# Side-chain swaps in a nanobody designed against RsfS

The target was the ribosomal silencing factor RsfS from an unclassified Elusimicrobiota bacterium, possibly a single domain of it. The site combined a hydrophobic patch of helix and strand residues with a largely polar loop. All structures and outcomes here were computed, and no affinity was measured.

Target sequence: MENTTKKIAPITLAKEAARLFWGKKGKKIVVLNVHKLTTIADYIVIGTVESSVQMATVYDFIAAHFKQKGCFQIERQQTKVEQSPNWRIMDYGSVIVNIMTQPTREFYSLEKIWHKARKLTFR

Starting nanobody: QVQLVESGGGLVQPRGSLRLSCAASGFTISNAVISWYRQAPGKEREMVSTIIILIGWKNYSDSVKGRFTISRDNAKNTVYLHMNSLKPEDTAVYYCNAPNISGDPWGQGTQVTVSS

This is the structural model for those sequences.
Amino acid sequence: MENTTKKIAPITLAKEAARLFWGKKGKKIVVLNVHKLTTIADYIVIGTVESSVQMATVYDFIAAHFKQKGCFQIERQQTKVEQSPNWRIMDYGSVIVNIMTQPTREFYSLEKIWHKARKLTFR
Amino acid sequence: QVQLVESGGGLVQPRGSLRLSCAASGFTISNAVISWYRQAPGKEREMVSTIIILIGWKNYSDSVKGRFTISRDNAKNTVYLHMNSLKPEDTAVYYCNAPNISGDPWGQGTQVTVSS
């Protein structure tokens, strides 16, 4: 019997998250290398969704895919809280995924904050 | 259920200081994005400061940069806005908001008045 539980490198996790996002028709998907800019994470993934349905679809698809690989989000919520239809954050430790609607993304301008970060190709 | 409550507003002299509190209930702030907004009479609501608590990232509008500081206390489930060097132009109702929490919750606001 083959056991394929593997440690996934942070860069691979970030690029896979971006590809899954893209596969669910997410827009403006970027992978930012922030390793030299902060100690909190190695990569920030940001992508845009156009509806609450797409938000849930992208979120669930990424979470389910990584669950199959033994990768789980770091638990931080102590009570049940319904997830926002406009901005969701997935915390995988070294990789943080931001799923945002376009108005929310434009308003908060996360990419400007990380303007010194190297953008990675993920396809 | 999910609620944000601002407090700490009041009347203050120019160049004075004030600390506003945004207390959250019904969710923990550890994964939250918390923003402070203000609205002066006859003006549109404008963003003042934002914290993405998970990563410790903080942003300030140009009008308050260098004078205001945003911080958090996870144990008290509260975000603070420390306002220094206050000007009459800072007079407004201040609101906090959690844009990544369902329902896009807003507080009811706290009045800050800087007398001229």
């Amino acid at each position: 019997m083959e056991n394929t539980t593997k440690k996934i490198a942070p860069i691979t996790l970030a690029k896979e998250a971006a590809r899954l996002f893209w596969g669910k028709k997410g827009k403006k998907i970027v992978v930012l290398n922030v390793h030299k800019l902060t100690t909190i994470a190695d990569y920030i993934v940001i992508g845009t969704v156009e509806s609450s349905v797409q938000m849930a679809t992208v979120y669930d698809f990424i979470a389910a895919h990584f669950k199959q690989k033994g990768c789980f989000q770091i638990e931080r919520q102590q009570t049940k809280v319904e997830q926002s239809p406009n901005w969701r954050i997935m915390d995988y430790g070294s990789v943080i995924v931001n799923i945002m609607t376009q108005p929310t993304r434009e308003f908060y301008s996360l990419e400007k904050i990380w303007h010194k970060a190297r953008k990675l190709t993920f396809r | 259920q999910v609620q944000l409550v601002e407090s700490g507003g009041g009347l203050v002299q120019p160049r004075g200081s004030l600390r506003l509190s945004c207390a959250a209930s019904g969710f923990t702030i550890s994964n939250a994005v918390i923003s402070w907004y203000r609205q002066a009479p006859g003006k549109e609501r404008e963003m003042v400061s934002t914290i993405i608590i998970l990563i410790g990232w903080k942003n300030y509008s140009d009008s308050v940069k260098g004078r205001f500081t945003i911080s958090r206390d996870n144990a008290k489930n509260t975000v603070y806005l420390h306002m220094n060097s206050l000007k009459p132009e800072d007079t407004a109702v201040y609101y906090c908001n959690a844009p990544n929490i369902s329902g896009d919750p807003w507080g009811q606001g706290t009045q800050v008045t800087v007398s001229s």

Numbering is sequential along each chain, without an antibody scheme. Each variant was made from, and compared with, the best design so far, called the incumbent.

## N31D

The N31D form was predicted to perform far worse than the starting design. In CDR1, N31 had rested against target R76. Aspartate might seem a natural partner for arginine, but the variant had no reliable pose, and the contacts did not explain the loss.

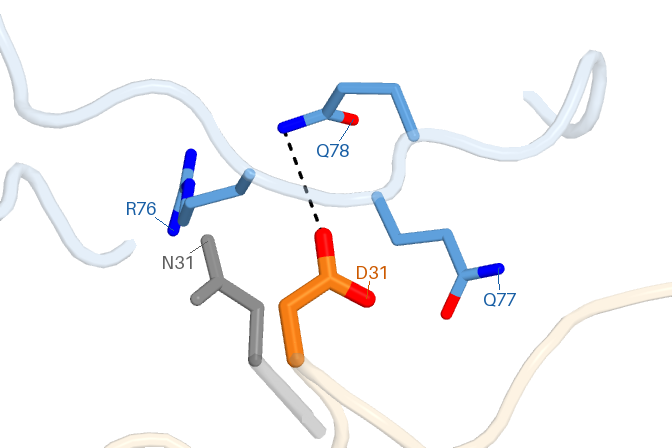
N31D near target R76, Q77 and Q78, with the old side chain gray, the new one orange and target residues blue. Here and below, any dashes link polar atoms that lie close in one sampled model; the text follows the consensus of the predictions, so the two can differ.

## S102P

Predicted binding strength for S102P was far below the incumbent's. In CDR3, S102 had formed a backbone-to-backbone hydrogen bond with target E82. Proline lacks an amide hydrogen and restricts the backbone, which may explain why no dependable pose emerged.

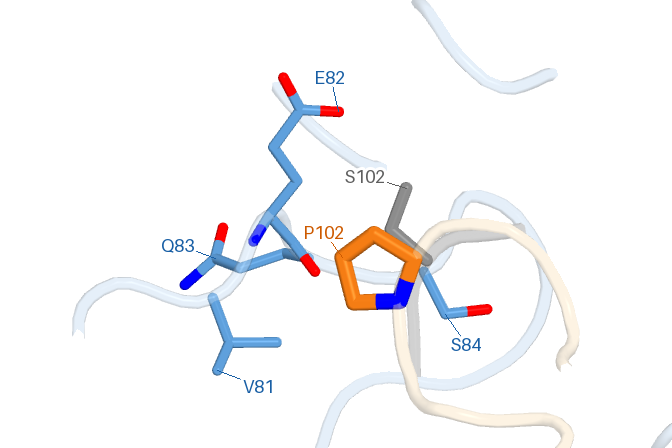
S102P laid onto the earlier design's pose, beside target V81, E82, Q83 and S84.

## S30G + L54N

The modelled consequence of S30G + L54N was a loss in complex formation. S30 in CDR1 had only grazed target R76, whereas L54 in CDR2 had lain against target R76, D91 and I96. Replacing that leucine with a polar residue plausibly hurt, but the pose was uncertain and neither swap was isolated.

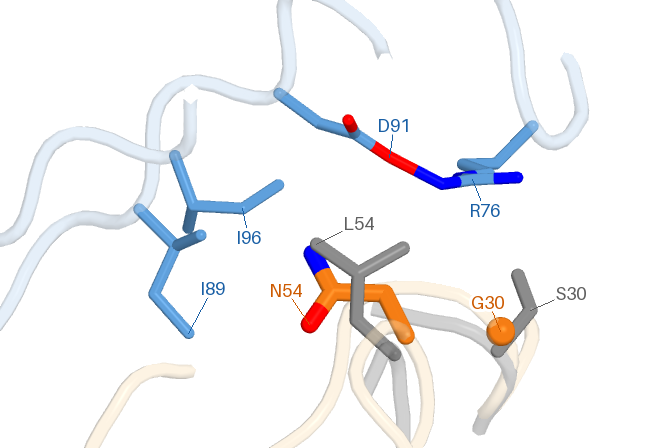
S30G + L54N with target R76, I89, D91 and I96.

## I55W + I101K

With I55W + I101K, predicted binding deteriorated sharply. I55 in CDR2 had met target I40 and I96, and I101 in CDR3 had brushed target V81, E82 and S84. Either the added bulk or the new charge could have been responsible; the model offered no trustworthy pose.

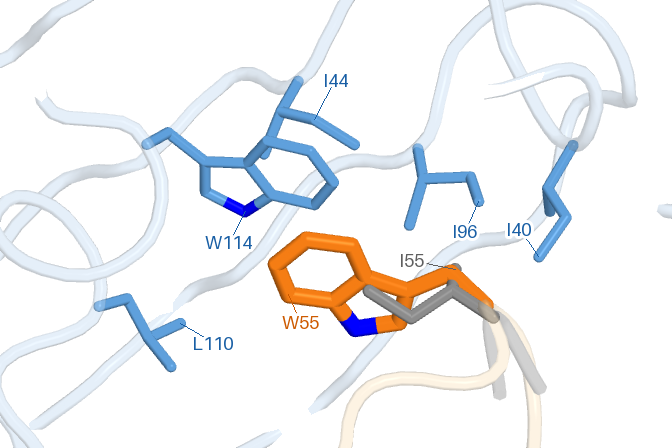
I55W laid onto the earlier design's pose, among target I40, I44, I96, L110 and W114.

## I52N

I52N left the binder's modelled hold much looser, with no settled pose. I52 in CDR2 had leaned on target W87, and a small polar amide was probably a poor replacement against that aromatic ring.

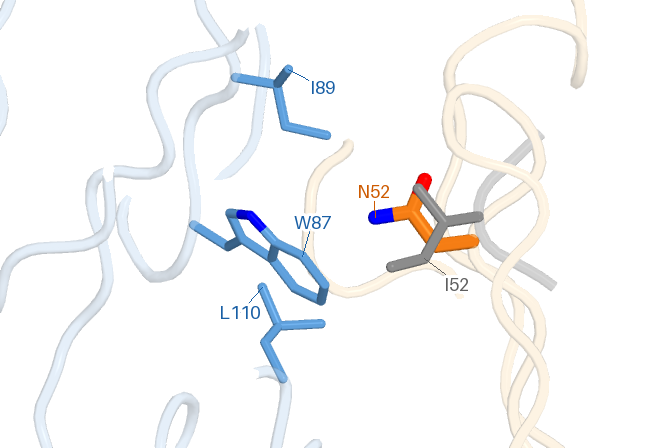
I52N with target W87, I89 and L110.

## I101Y

The I101Y form was predicted to perform worse than the incumbent and could not be placed reliably. I101 had made only glancing contact with the target loop, so its contacts gave little explanation.

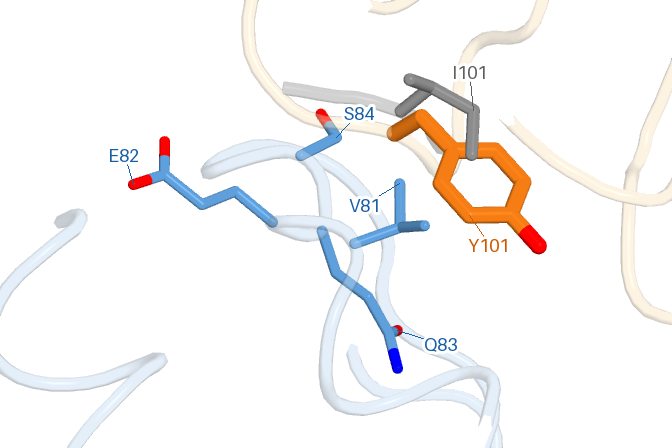
I101Y beside target V81, E82, Q83 and S84.

## G26H + N100S

Computed binding strength for G26H + N100S was far lower, and the pose was unresolved. The backbone of G26 in CDR1 had hydrogen-bonded to target T79, while N100 in CDR3 had touched target W87. Losing glycine's flexibility or shortening residue 100 could each have contributed.

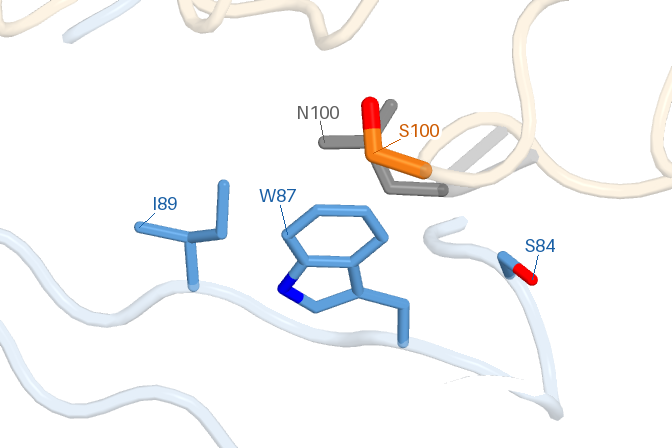
N100S with target S84, W87 and I89.

## I101S

For I101S, the predicted effect on complex formation was a large loss, again without a credible pose. Both a smaller and a larger residue had now fared worse than isoleucine, suggesting that it helped shape CDR3 despite scant target contact.

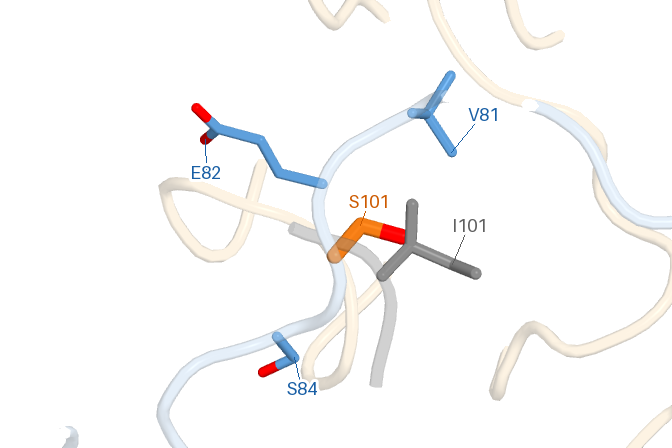
I101S beside target V81, E82 and S84.

## I52F

With I52F, predicted binding improved greatly, and the variant became the incumbent. Where isoleucine had reached only target W87, phenylalanine also met target I89, N98 and L110. Binder M47 lost contact with target F107, and binder I55 with target I40. Together with I52N, this suggested a hydrophobic space that a larger nonpolar side chain filled better.

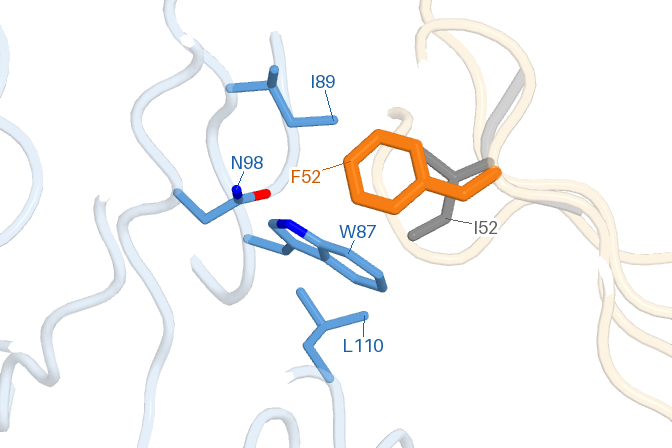
I52F among target W87, I89, N98 and L110.

## W57A + S102H

W57A + S102H loosened the modelled hold relative to the new incumbent. W57 in CDR2 had covered target I113 and W114, but alanine reached only W114. H102 preserved the backbone bond and contact with target E82, while binder F52 traded target I89 and N98 for I113. Removing the aromatic ring was a plausible cause, although it was not tested alone.

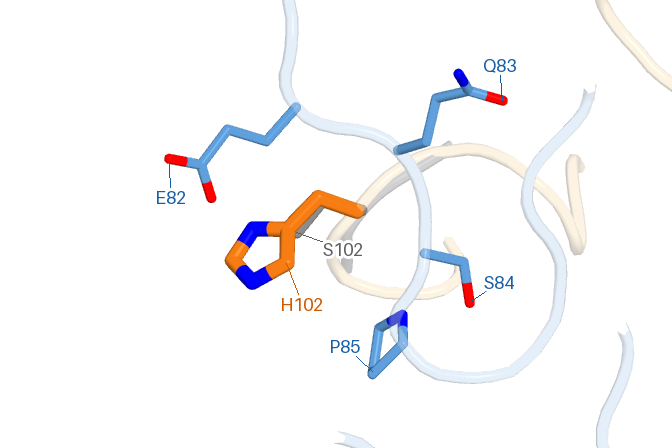
S102H beside target E82, Q83, S84 and P85.

## W57Y + S102G

The W57Y + S102G form was predicted to perform better and became the incumbent. Y57 retained target I113 but not W114, and G102 kept only the backbone bond to target E82. Binder F52 exchanged target I89 and N98 for Y108 and I113, binder I55 also reached I113, and binder N100 lost a backbone bond to target S84. CDR2 may have settled better against the helical patch, but neither swap could be credited separately.

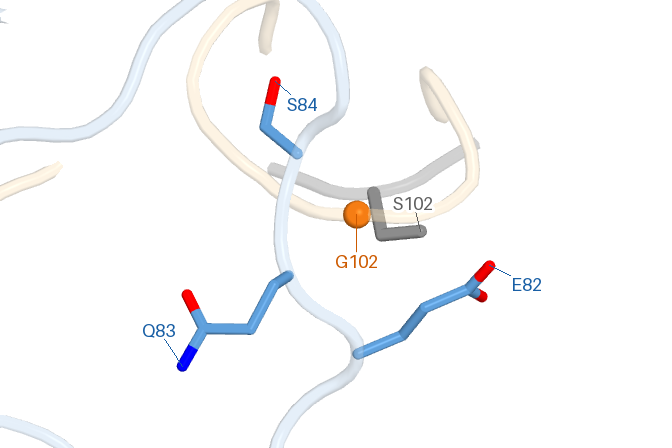
S102G beside target E82, Q83 and S84.

## N31D on the updated incumbent

Predicted binding strength for N31D was again far lower. N31 had been hydrogen-bonded to target Q77; aspartate bonded to target Q78 instead, while still touching R76. Binder T28 lost its bond to the target R76 backbone, and binder F52 left target Y108 and I113 for I89. Unlike asparagine, aspartate has no side-chain hydrogen bond donor, which may have unsettled the CDR1 network.

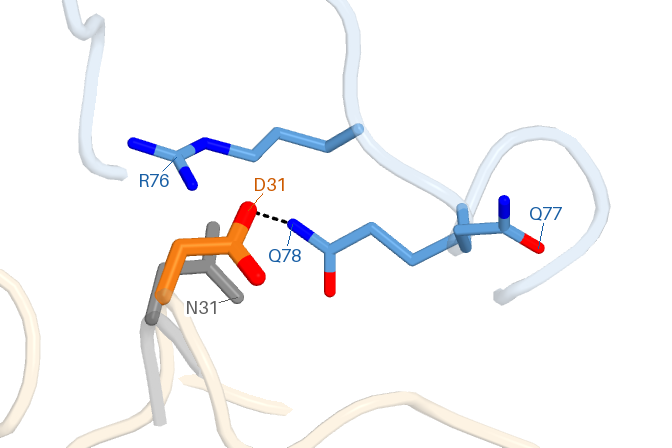
N31D with target R76, Q77 and Q78.

## V33I + I101L

The computed consequence of V33I + I101L was a large loss. In CDR1, I33 added target I89 to the W87 contact made by valine, and L101 rested on target V81. However, binder F27 lost that same V81, and binder F52 lost target Y108 and L110. These conservative swaps appeared to displace their neighbors, though their separate effects were unknown.

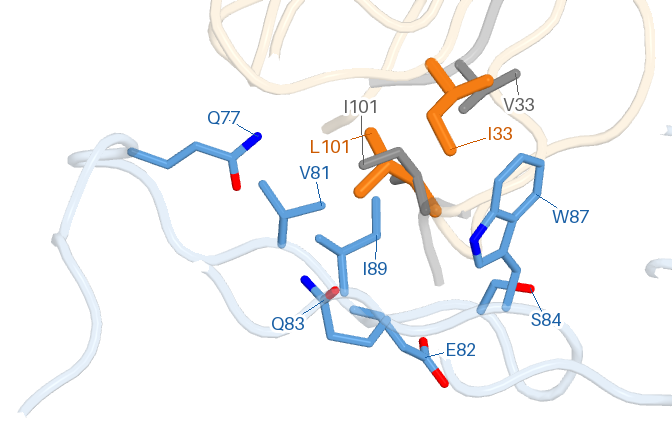
V33I + I101L with target Q77, V81, E82, Q83, S84, W87 and I89.

## T50H

With T50H, predicted binding deteriorated markedly. Like threonine, histidine at this CDR2 position contacted target Y108, but binder I55 lost target I113. The ring may have been too bulky here, although the small change in contacts did not fully explain the drop.

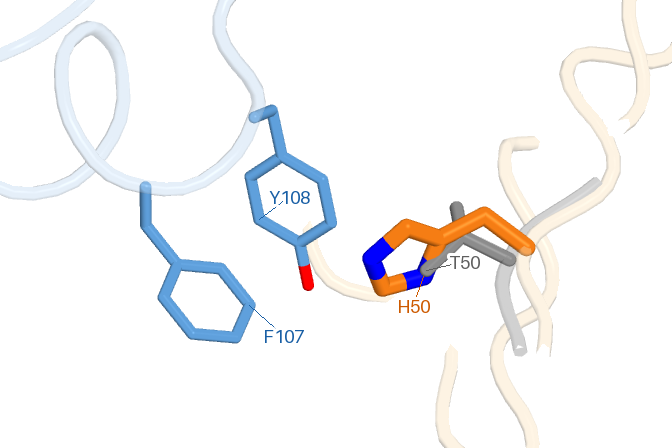
T50H beside target F107 and Y108.

## S35R

S35R left the modelled hold far looser and the pose undetermined. S35 in CDR1 had hydrogen-bonded to target Y108. A long, charged arginine probably could not fit where a small hydroxyl had met this aromatic patch.

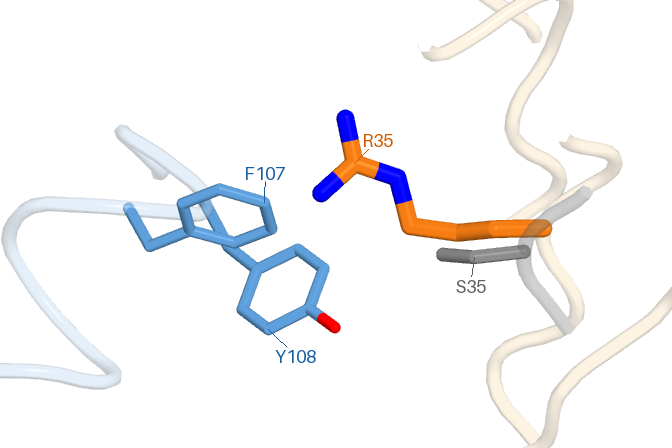
S35R beside target F107 and Y108.

## G56R

The G56R form was predicted to perform better and became the incumbent. G56 in CDR2 had made no consistent target contact, whereas arginine lay against target I40. No salt bridge appeared, so the gain may have come from the nonpolar stem of the side chain.

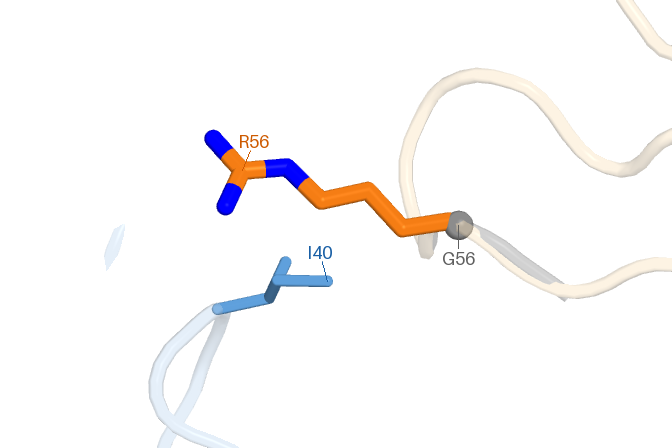
G56R beside target I40.

## R56I + N100V

Computed binding strength for R56I + N100V was far lower. I56 still touched target I40, and V100 kept target W87 while adding I89 and a backbone bond to S84. Binder I55 lost target I113. Both new residues are branched close to the backbone and may have strained their loops, but the contacts left the size of the loss unexplained.

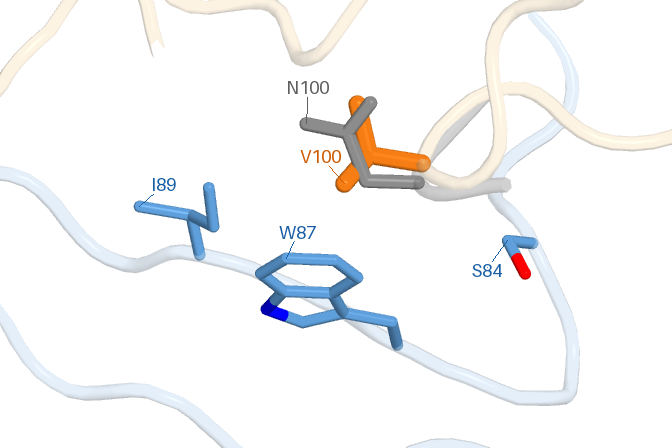
N100V with target S84, W87 and I89.

## S30H + G102N

For S30H + G102N, the predicted effect on complex formation was a large loss. S30 had hydrogen-bonded to the target R76 backbone, whereas histidine merely touched that residue. N102 contacted target E82 and Q83 but lacked glycine's backbone bond to E82. Either missing bond could have mattered.

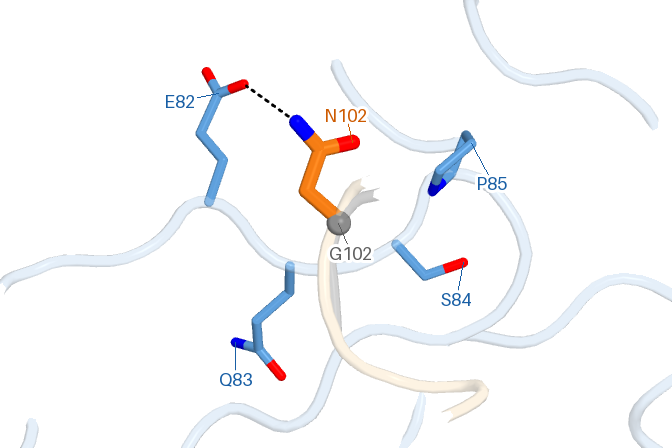
G102N beside target E82, Q83, S84 and P85.

## The resulting design

The best design carried I52F + G56R + W57Y + S102G. It had a confidently modelled interface and was predicted to bind far better than the starting nanobody.

Final nanobody: QVQLVESGGGLVQPRGSLRLSCAASGFTISNAVISWYRQAPGKEREMVSTIFILIRYKNYSDSVKGRFTISRDNAKNTVYLHMNSLKPEDTAVYYCNAPNIGGDPWGQGTQVTVSS

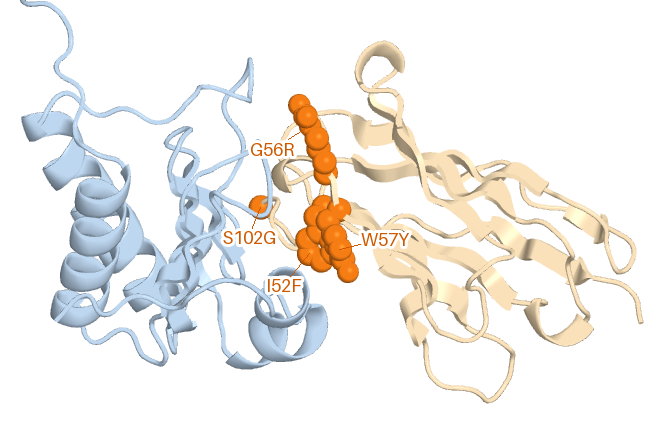
The final complex, with the target pale blue, the binder pale orange and the side chains that differ from the start as orange spheres.

## What the predictions favored

The predictions favored broad nonpolar coverage by CDR2. An aromatic residue at binder position 52, spanning target W87, L110 and I113, gave the clearest gain. Around it, binder L54 met target D91 and I96, I55 and Y57 met target I113, and the long R56 side chain reached target I40. Target Y108 was best served by small hydroxyl residues at binder 35 and 50, alongside framework Y37, while binder V33, P99 and N100 surrounded target W87.

The polar loop favored neutral hydrogen-bonding partners: binder T28, S30 and N31 for target R76 and Q77, and a backbone at binder 102 free to pair with target E82. Isoleucine remained the preferred residue at binder 101.

The predictions argued against aspartate at binder 31, bulk at 35 or 50, a small polar residue at 52 and proline at 102. New contacts alone were a poor guide, since several variants gained them while losing established ones and were predicted to bind worse.